Sequence changes in a nanobody designed against a Bacillus DUF2314 protein

Target, a DUF2314 domain-containing protein from Bacillus: MTWYLDNVYELNKEAPYTFYLPSSEVLEKLKVGDLVKLIFVSKNEEEDGFNGERMWVEIIERNEKKFVGELSNEPYRLDLKIGDKISFGMENICGARRSRVSNAGA

Starting nanobody (VHH), numbered sequentially along the chain: QVQLVESGGGLVQSGDSLRLSCTASGRSISGFVMGWYRQAPGKRRELVADIHGNGRKNYADSVKGRFTISRDNTKDTVYLQMNSLKPEDTAVYYCNAYWRAEGKNYWGKGTQVTVSS

Modelled complex:
Amino acid sequence: MTWYLDNVYELNKEAPYTFYLPSSEVLEKLKVGDLVKLIFVSKNEEEDGFNGERMWVEIIERNEKKFVGELSNEPYRLDLKIGDKISFGMENICGARRSRVSNAGA
Amino acid sequence: QVQLVESGGGLVQSGDSLRLSCTASGRSISGFVMGWYRQAPGKRRELVADIHGNGRKNYADSVKGRFTISRDNTKDTVYLQMNSLKPEDTAVYYCNAYWRAEGKNYWGKGTQVTVSS
Repeated sequence: MTWYLDNVYELNKEAPYTFYLPSSEVLEKLKVGDLVKLIFVSKNEEEDGFNGERMWVEIIERNEKKFVGELSNEPYRLDLKIGDKISFGMENICGARRSRVSNAGA
Repeated sequence: QVQLVESGGGLVQSGDSLRLSCTASGRSISGFVMGWYRQAPGKRRELVADIHGNGRKNYADSVKGRFTISRDNTKDTVYLQMNSLKPEDTAVYYCNAYWRAEGKNYWGKGTQVTVSS
């Protein structure tokens, strides 16, 4: 099943009072181990039209504004599984959850 | 609520042209992917064409070069220009609107297109 990642900058531009972006500060600080939420868009094979699934991806690589991550939750309709590699950019991130990277002490 | 009303269907001869219209009410279509689907008797409904907010268009292989999708956001209307119609184009044509911000699909009731040989 084919899919693509939606562009959250376009969504924010079209719905500025209902669709919010992560702050620039959050995006600048994203690193390996952080979780990001992406919107996976695909065609609905049974009812036609489109589906959009919001799924979490753990960042495993970052090069400036481009990322590779691993899928962290199981999708409803897509032929993807936890651990699958996902390439994405800043324009695809609709949410973020930072990992606990500070040393809790020894 | 978004309501979609199709118009422009009818009975035509092979080789003729028709223009379908779909007018949306309830919200502006600017945030939607608009599309046309069709369903022939005894067959599964299939995509004919869609048009994204940025103007990107997709067509089924069977209609490429003959059909053209377009949109007029100021009138909340999407069009399907169907040229060089063939009997195999006979179907009920449905308008679809996918609201990306909410992940919701809306469908019209359909309009019949019949192409006689």

All structures here are computed, and each statement about binding is a prediction from a modelled interface rather than a measurement.

Mutant 1. The nanobody changes D50M (CDR2) and Y98M (CDR3) lower predicted affinity sharply. Y98 originally lies against target F50 and hydrogen-bonds to the backbone of target G52, while D50 only grazes the target. The mutant has no reliable pose, perhaps because flexible methionine replaces a flat ring poorly. The starting sequence remains the working design.

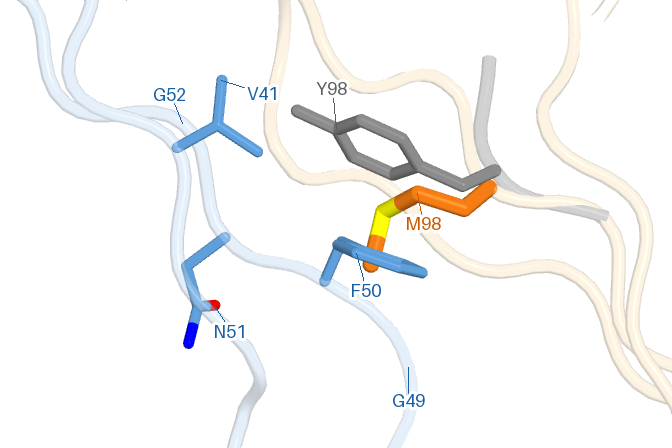
Y98M laid onto the earlier pose near target F50 and G52, with the old side chain gray, the new one orange and target residues blue. Dashes in these pictures mark polar contacts in a single prediction; the text goes by what most predictions agree on, which may be fewer bonds.

Mutant 2. With V33I (CDR1) and Y98F, R100L and N105V (CDR3), the nanobody is predicted to bind far worse. V33, Y98 and N105 all meet target F50, and R100 forms salt bridges with target D6, E10 and E14. Leucine cannot pair with these acids, a plausible cost, but four changes and an uncertain pose leave the cause open.

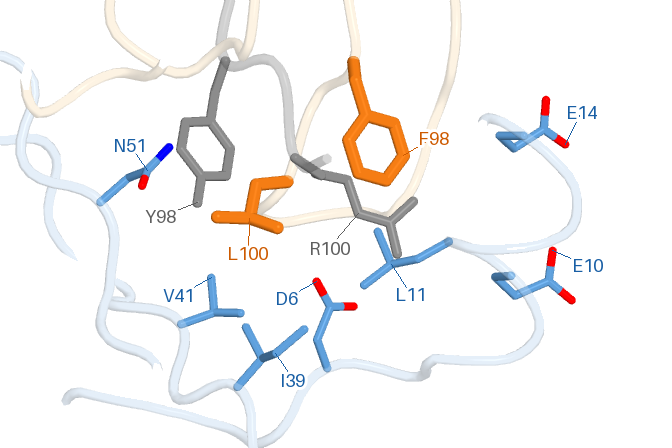
R100L and Y98F with target D6, E10, E14 and V41.

Mutant 3. R100D and A101V, both in CDR3, come out far behind in the prediction. A101 has only marginal contacts to lose, whereas aspartate at 100 would bring a negative charge to the target's acidic patch. Repulsion may explain why no dependable complex emerges.

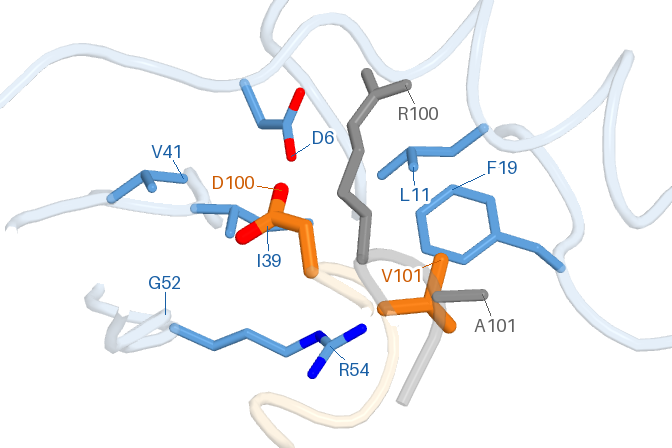
R100D and A101V laid onto the earlier pose beside target D6, L11 and F19.

Mutant 4. Combining Y98T with R100F is predicted to be very harmful. Threonine is probably too short to cover target F50 as tyrosine does. Phenylalanine might preserve the arginine's contact with target L11, but not its salt bridges. The mutant cannot be placed with confidence, so both explanations are inferences.

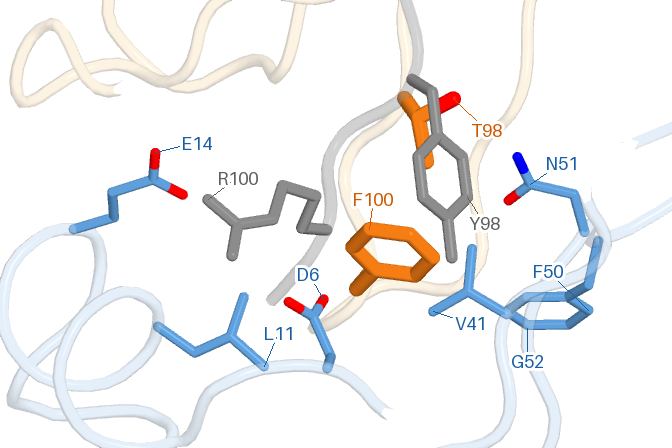
R100F and Y98T with target D6, L11, E14 and F50.

Mutant 5. N54R (CDR2) and Y98L cause a steep fall in predicted affinity. Nanobody N54 has no stable contact, so suspicion rests on position 98. The pose is unresolved, but the result suggests that hydrophobicity without a ring is insufficient beside target F50.

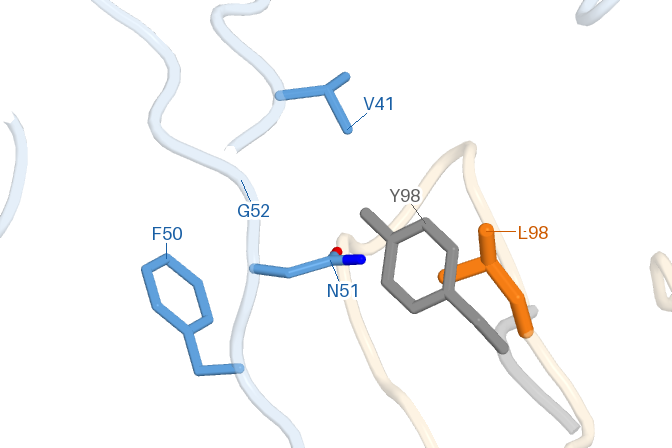
Y98L with target V41, F50, N51 and G52.

Mutant 6. With G31V (CDR1) and R100S, the modelled interface deteriorates severely, leaving no credible pose. G31 only brushes target E14, while serine at 100 lacks arginine's reach and charge. Lost salt bridges are again the likelier cause.

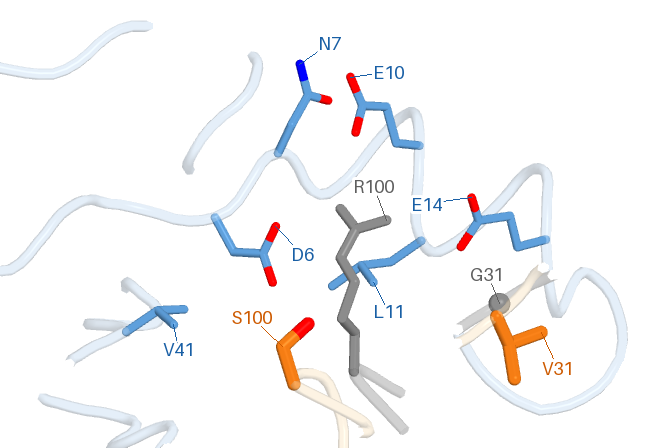
R100S and G31V laid onto the earlier pose near target D6, E10, L11 and E14.

Mutant 7. S30G (CDR1), N54Y, Y98F and N105H together are predicted to bind much worse. Phenylalanine lacks the tyrosine hydroxyl, and histidine may disturb the fit of N105 against target G49 and the F50 backbone. With no trustworthy pose, these effects cannot be separated. The working design is still the starting sequence.

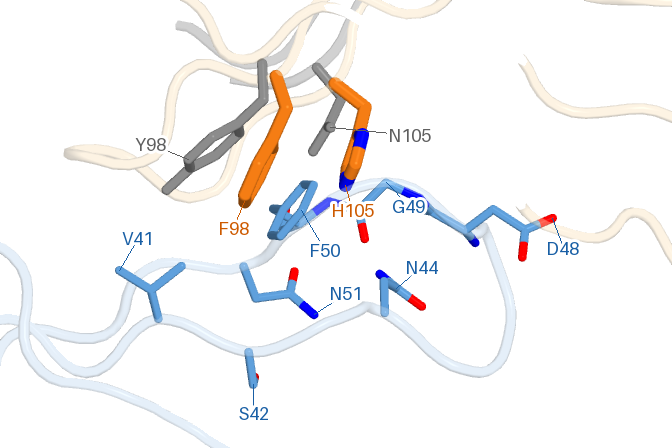
N105H and Y98F laid onto the earlier pose near target V41, G49 and F50.

Mutant 8. G31L and G103F (CDR3) raise predicted affinity greatly. Neither glycine offers much contact, but L31 now rests on L11 and E14 of the target helix, and F103 lies across target strand residues I39, G52 and R54. Both probably help by burying surface that glycine leaves open, although their shares are unknown. This becomes the working design.

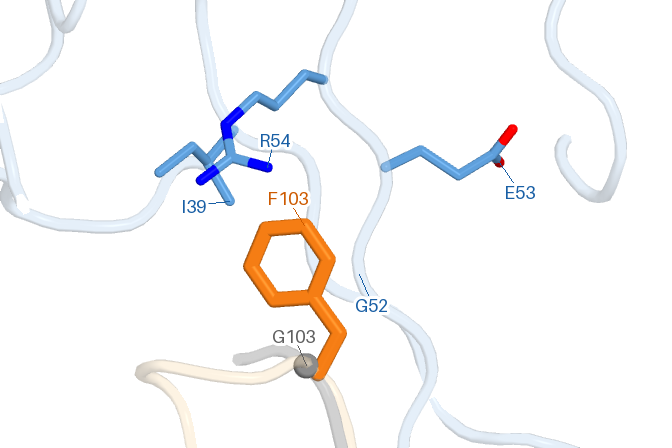
G103F with target I39, G52, E53 and R54.

Mutant 9. With S30L and A101I, the modelled interface improves. Isoleucine fits against target L11 and F19, which alanine scarcely reaches. This nonpolar contact appears to outweigh two lost hydrogen bonds, from S30 to target E14 and from Y98 to the backbone of target G52. Both changes are carried forward.

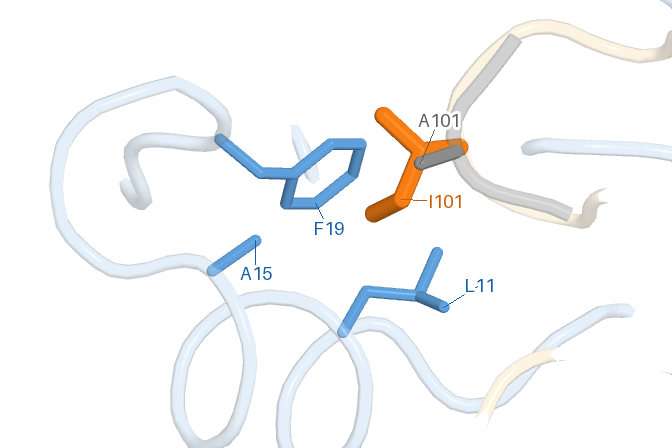
A101I with target L11, A15 and F19.

Mutant 10. R100I and F103V are predicted to bind far worse than the working design. Isoleucine cannot keep the salt bridges to target D6 and E10, and valine would cover less of target I39, G52 and R54 than phenylalanine. Either loss could account for the lack of a settled pose.

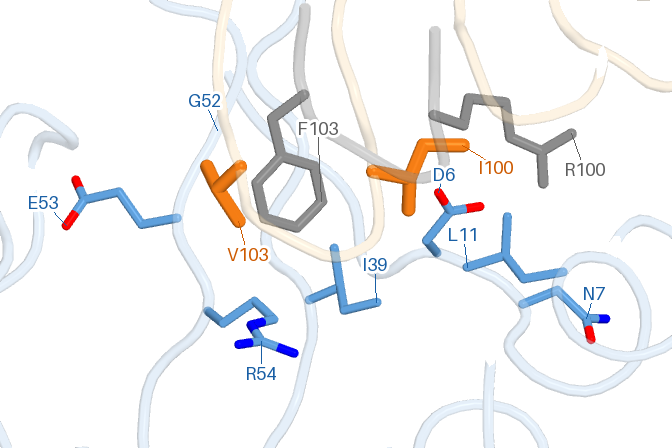
F103V and R100I with target D6, L11, I39 and R54.

Mutant 11. H52R and G53S (CDR2), with Y98F and W99D (CDR3), come out ahead in the prediction. S53 adds a hydrogen bond to target E10, R52 keeps histidine's contact with target Y4, and position 99 has no steady partner before or after. F98 retains the packing against target V41, F50 and N51, suggesting that the hydroxyl is dispensable here. Nanobody L30, L31 and D50 also gain contacts with target E14, A15 and F50, respectively. No single change can be credited, and all four enter the working design.

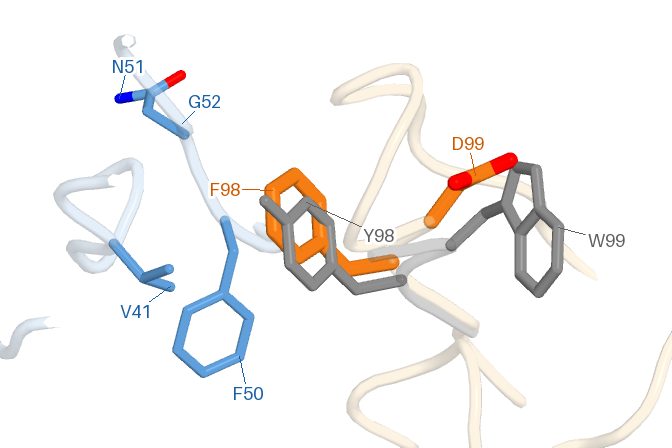
Y98F and W99D with target V41, F50, N51 and G52.

Mutant 12. S28H (CDR1), D50V, F98Y and I101W make predicted affinity fall sharply. H28 has no stable contact, and V50 still meets target F50. Y98 regains its hydrogen bond to target G52 but leaves target V41, while W101 keeps target F19 and loses target L11. The contacts of L31 with target A15 and S53 with target E10 also disappear, so the bulky tryptophan may be displacing the loops from the helix.

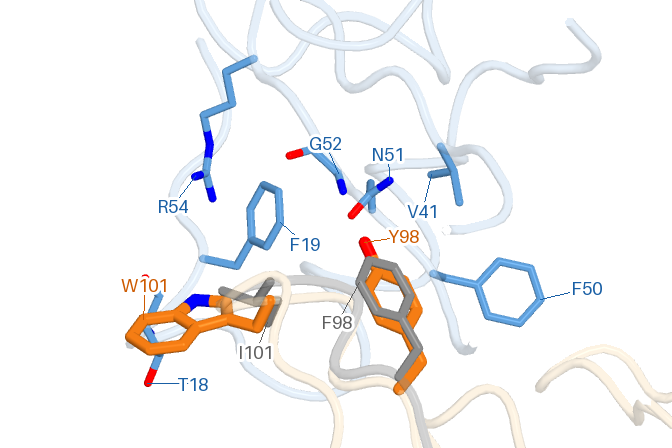
F98Y and I101W with target F19, F50, G52 and R54.

Mutant 13. V33P and N96Y (CDR3) are predicted to be strongly harmful. P33 still touches target F50, and Y96 turns marginal contacts with target G49 and F50 into packing while hydrogen-bonding to target K43. However, L31, S53 and I101 lose target A15, E10 and L11, respectively. A local gain on the strands seems to cost the fit around the helix.

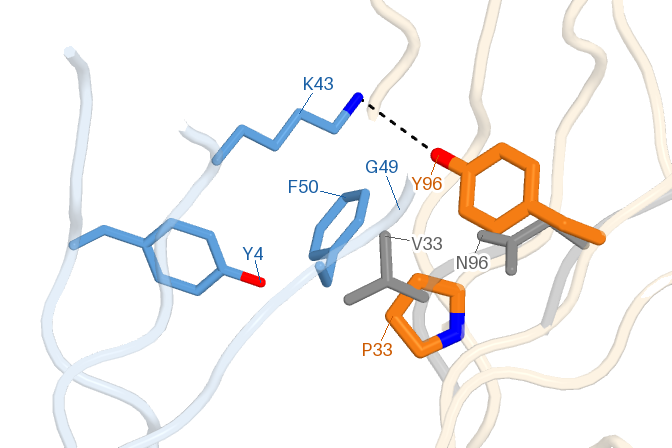
N96Y and V33P with target Y4, K43, G49 and F50.

Mutant 14. N96L and N105S come out behind in the prediction. L96 gains packing against target F50, while S105 keeps the backbone hydrogen bond there but loses target G49. Framework contacts also shift: R44 gains a salt bridge to target E46, but Y37 and R45 stop packing against target D48. L30 loses target E14 as well, and the gains apparently fail to compensate.

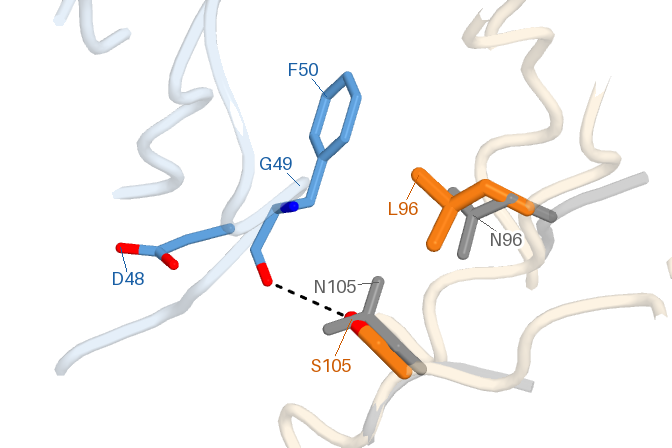
N105S and N96L with target D48, G49 and F50.

Mutant 15. With L30S and I101V, the nanobody is predicted to bind worse. S30 stays against target E14 and recovers its hydrogen bond. V101 keeps target F19 but no longer reaches target L11, and F98 loses target V41. As with alanine, a shorter side chain at 101 probably underfills the site.

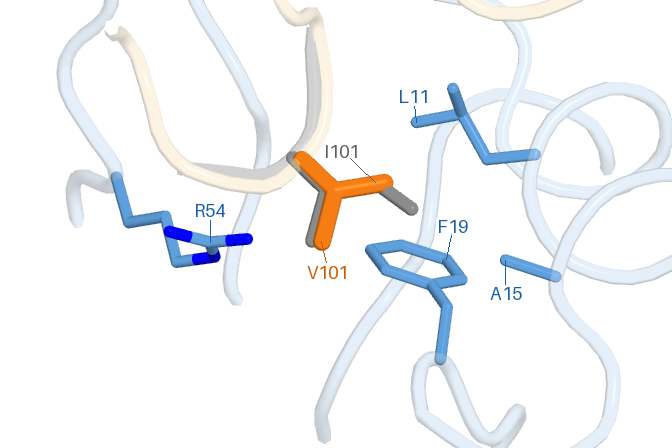
I101V with target L11, A15, F19 and R54.

Mutant 16. L30I and F98L make the modelled interface deteriorate greatly. L30 normally leans on target E14, and F98 spans target V41, F50 and N51. No reliable pose is found, which echoes mutant 5 and points to the missing ring, although L30I may contribute.

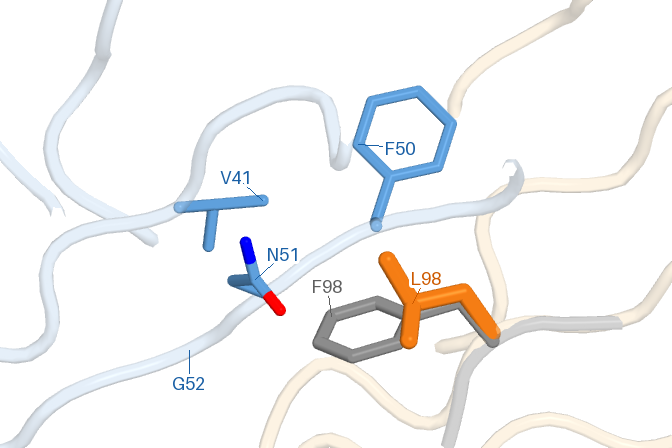
F98L laid onto the earlier pose beside target V41, F50 and N51.

Mutant 17. S53K and F103Y bring a large drop in predicted affinity. Lysine replaces the serine bonded to target E10, and tyrosine adds a hydroxyl to the ring lying on target I39, G52, E53 and R54. Crowding is possible at either site, but the pose is uncertain and the contacts do not explain so large a loss.

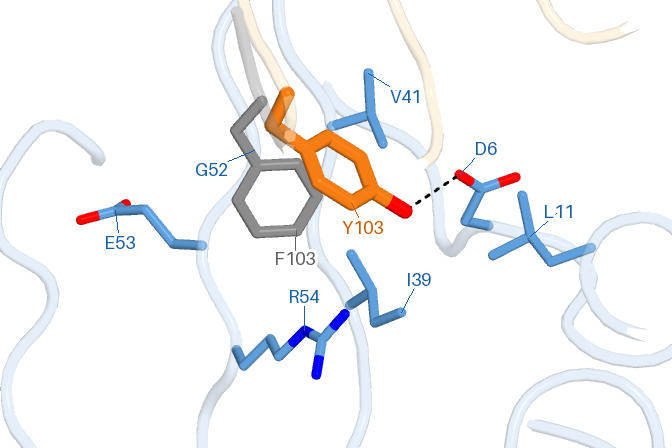
F103Y with target I39, G52, E53 and R54.

Mutant 18. F98I and F103L finish far behind in the prediction. Both rings that cover the target strands become smaller aliphatic groups, and no convincing complex forms. Broad, flat side chains probably suit this surface better. The working design is unchanged.

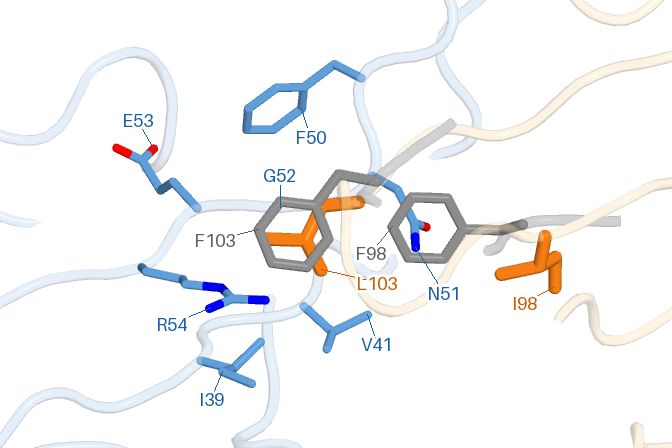
F103L and F98I with target I39, V41, F50 and G52.

The best design is mutant 11, which carries S30L, G31L, H52R, G53S, Y98F, W99D, A101I and G103F. Its interface is modelled with confidence, and it is predicted to bind far better than the starting nanobody.

Final sequence: QVQLVESGGGLVQSGDSLRLSCTASGRSILLFVMGWYRQAPGKRRELVADIRSNGRKNYADSVKGRFTISRDNTKDTVYLQMNSLKPEDTAVYYCNAFDRIEFKNYWGKGTQVTVSS

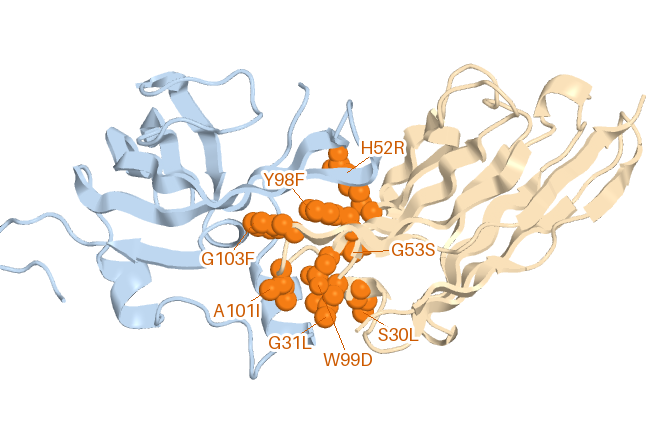
The final complex, with the target pale blue, the nanobody pale orange and side chains that differ from the start as orange spheres.

Against this target, the predictions favor a CDR3 that combines positive charge with well-fitted nonpolar groups. They prefer arginine at 100 for target D6 and E10, isoleucine at 101 for target L11 and F19, and phenylalanine at 98 and 103 for the strands around target F50 and I39. In support, leucines at 30 and 31 and serine at 53 engage the target helix, V33 and N105 meet target F50, and framework Y37, R45 and W107 surround target D48.

Because every mutant combines changes, these preferences are inferred. The predictions disfavor replacing R100, removing the ring at 98 or 103, and making residue 101 smaller or much bulkier. They also argue against gaining a hydrogen bond at the expense of packing against target L11.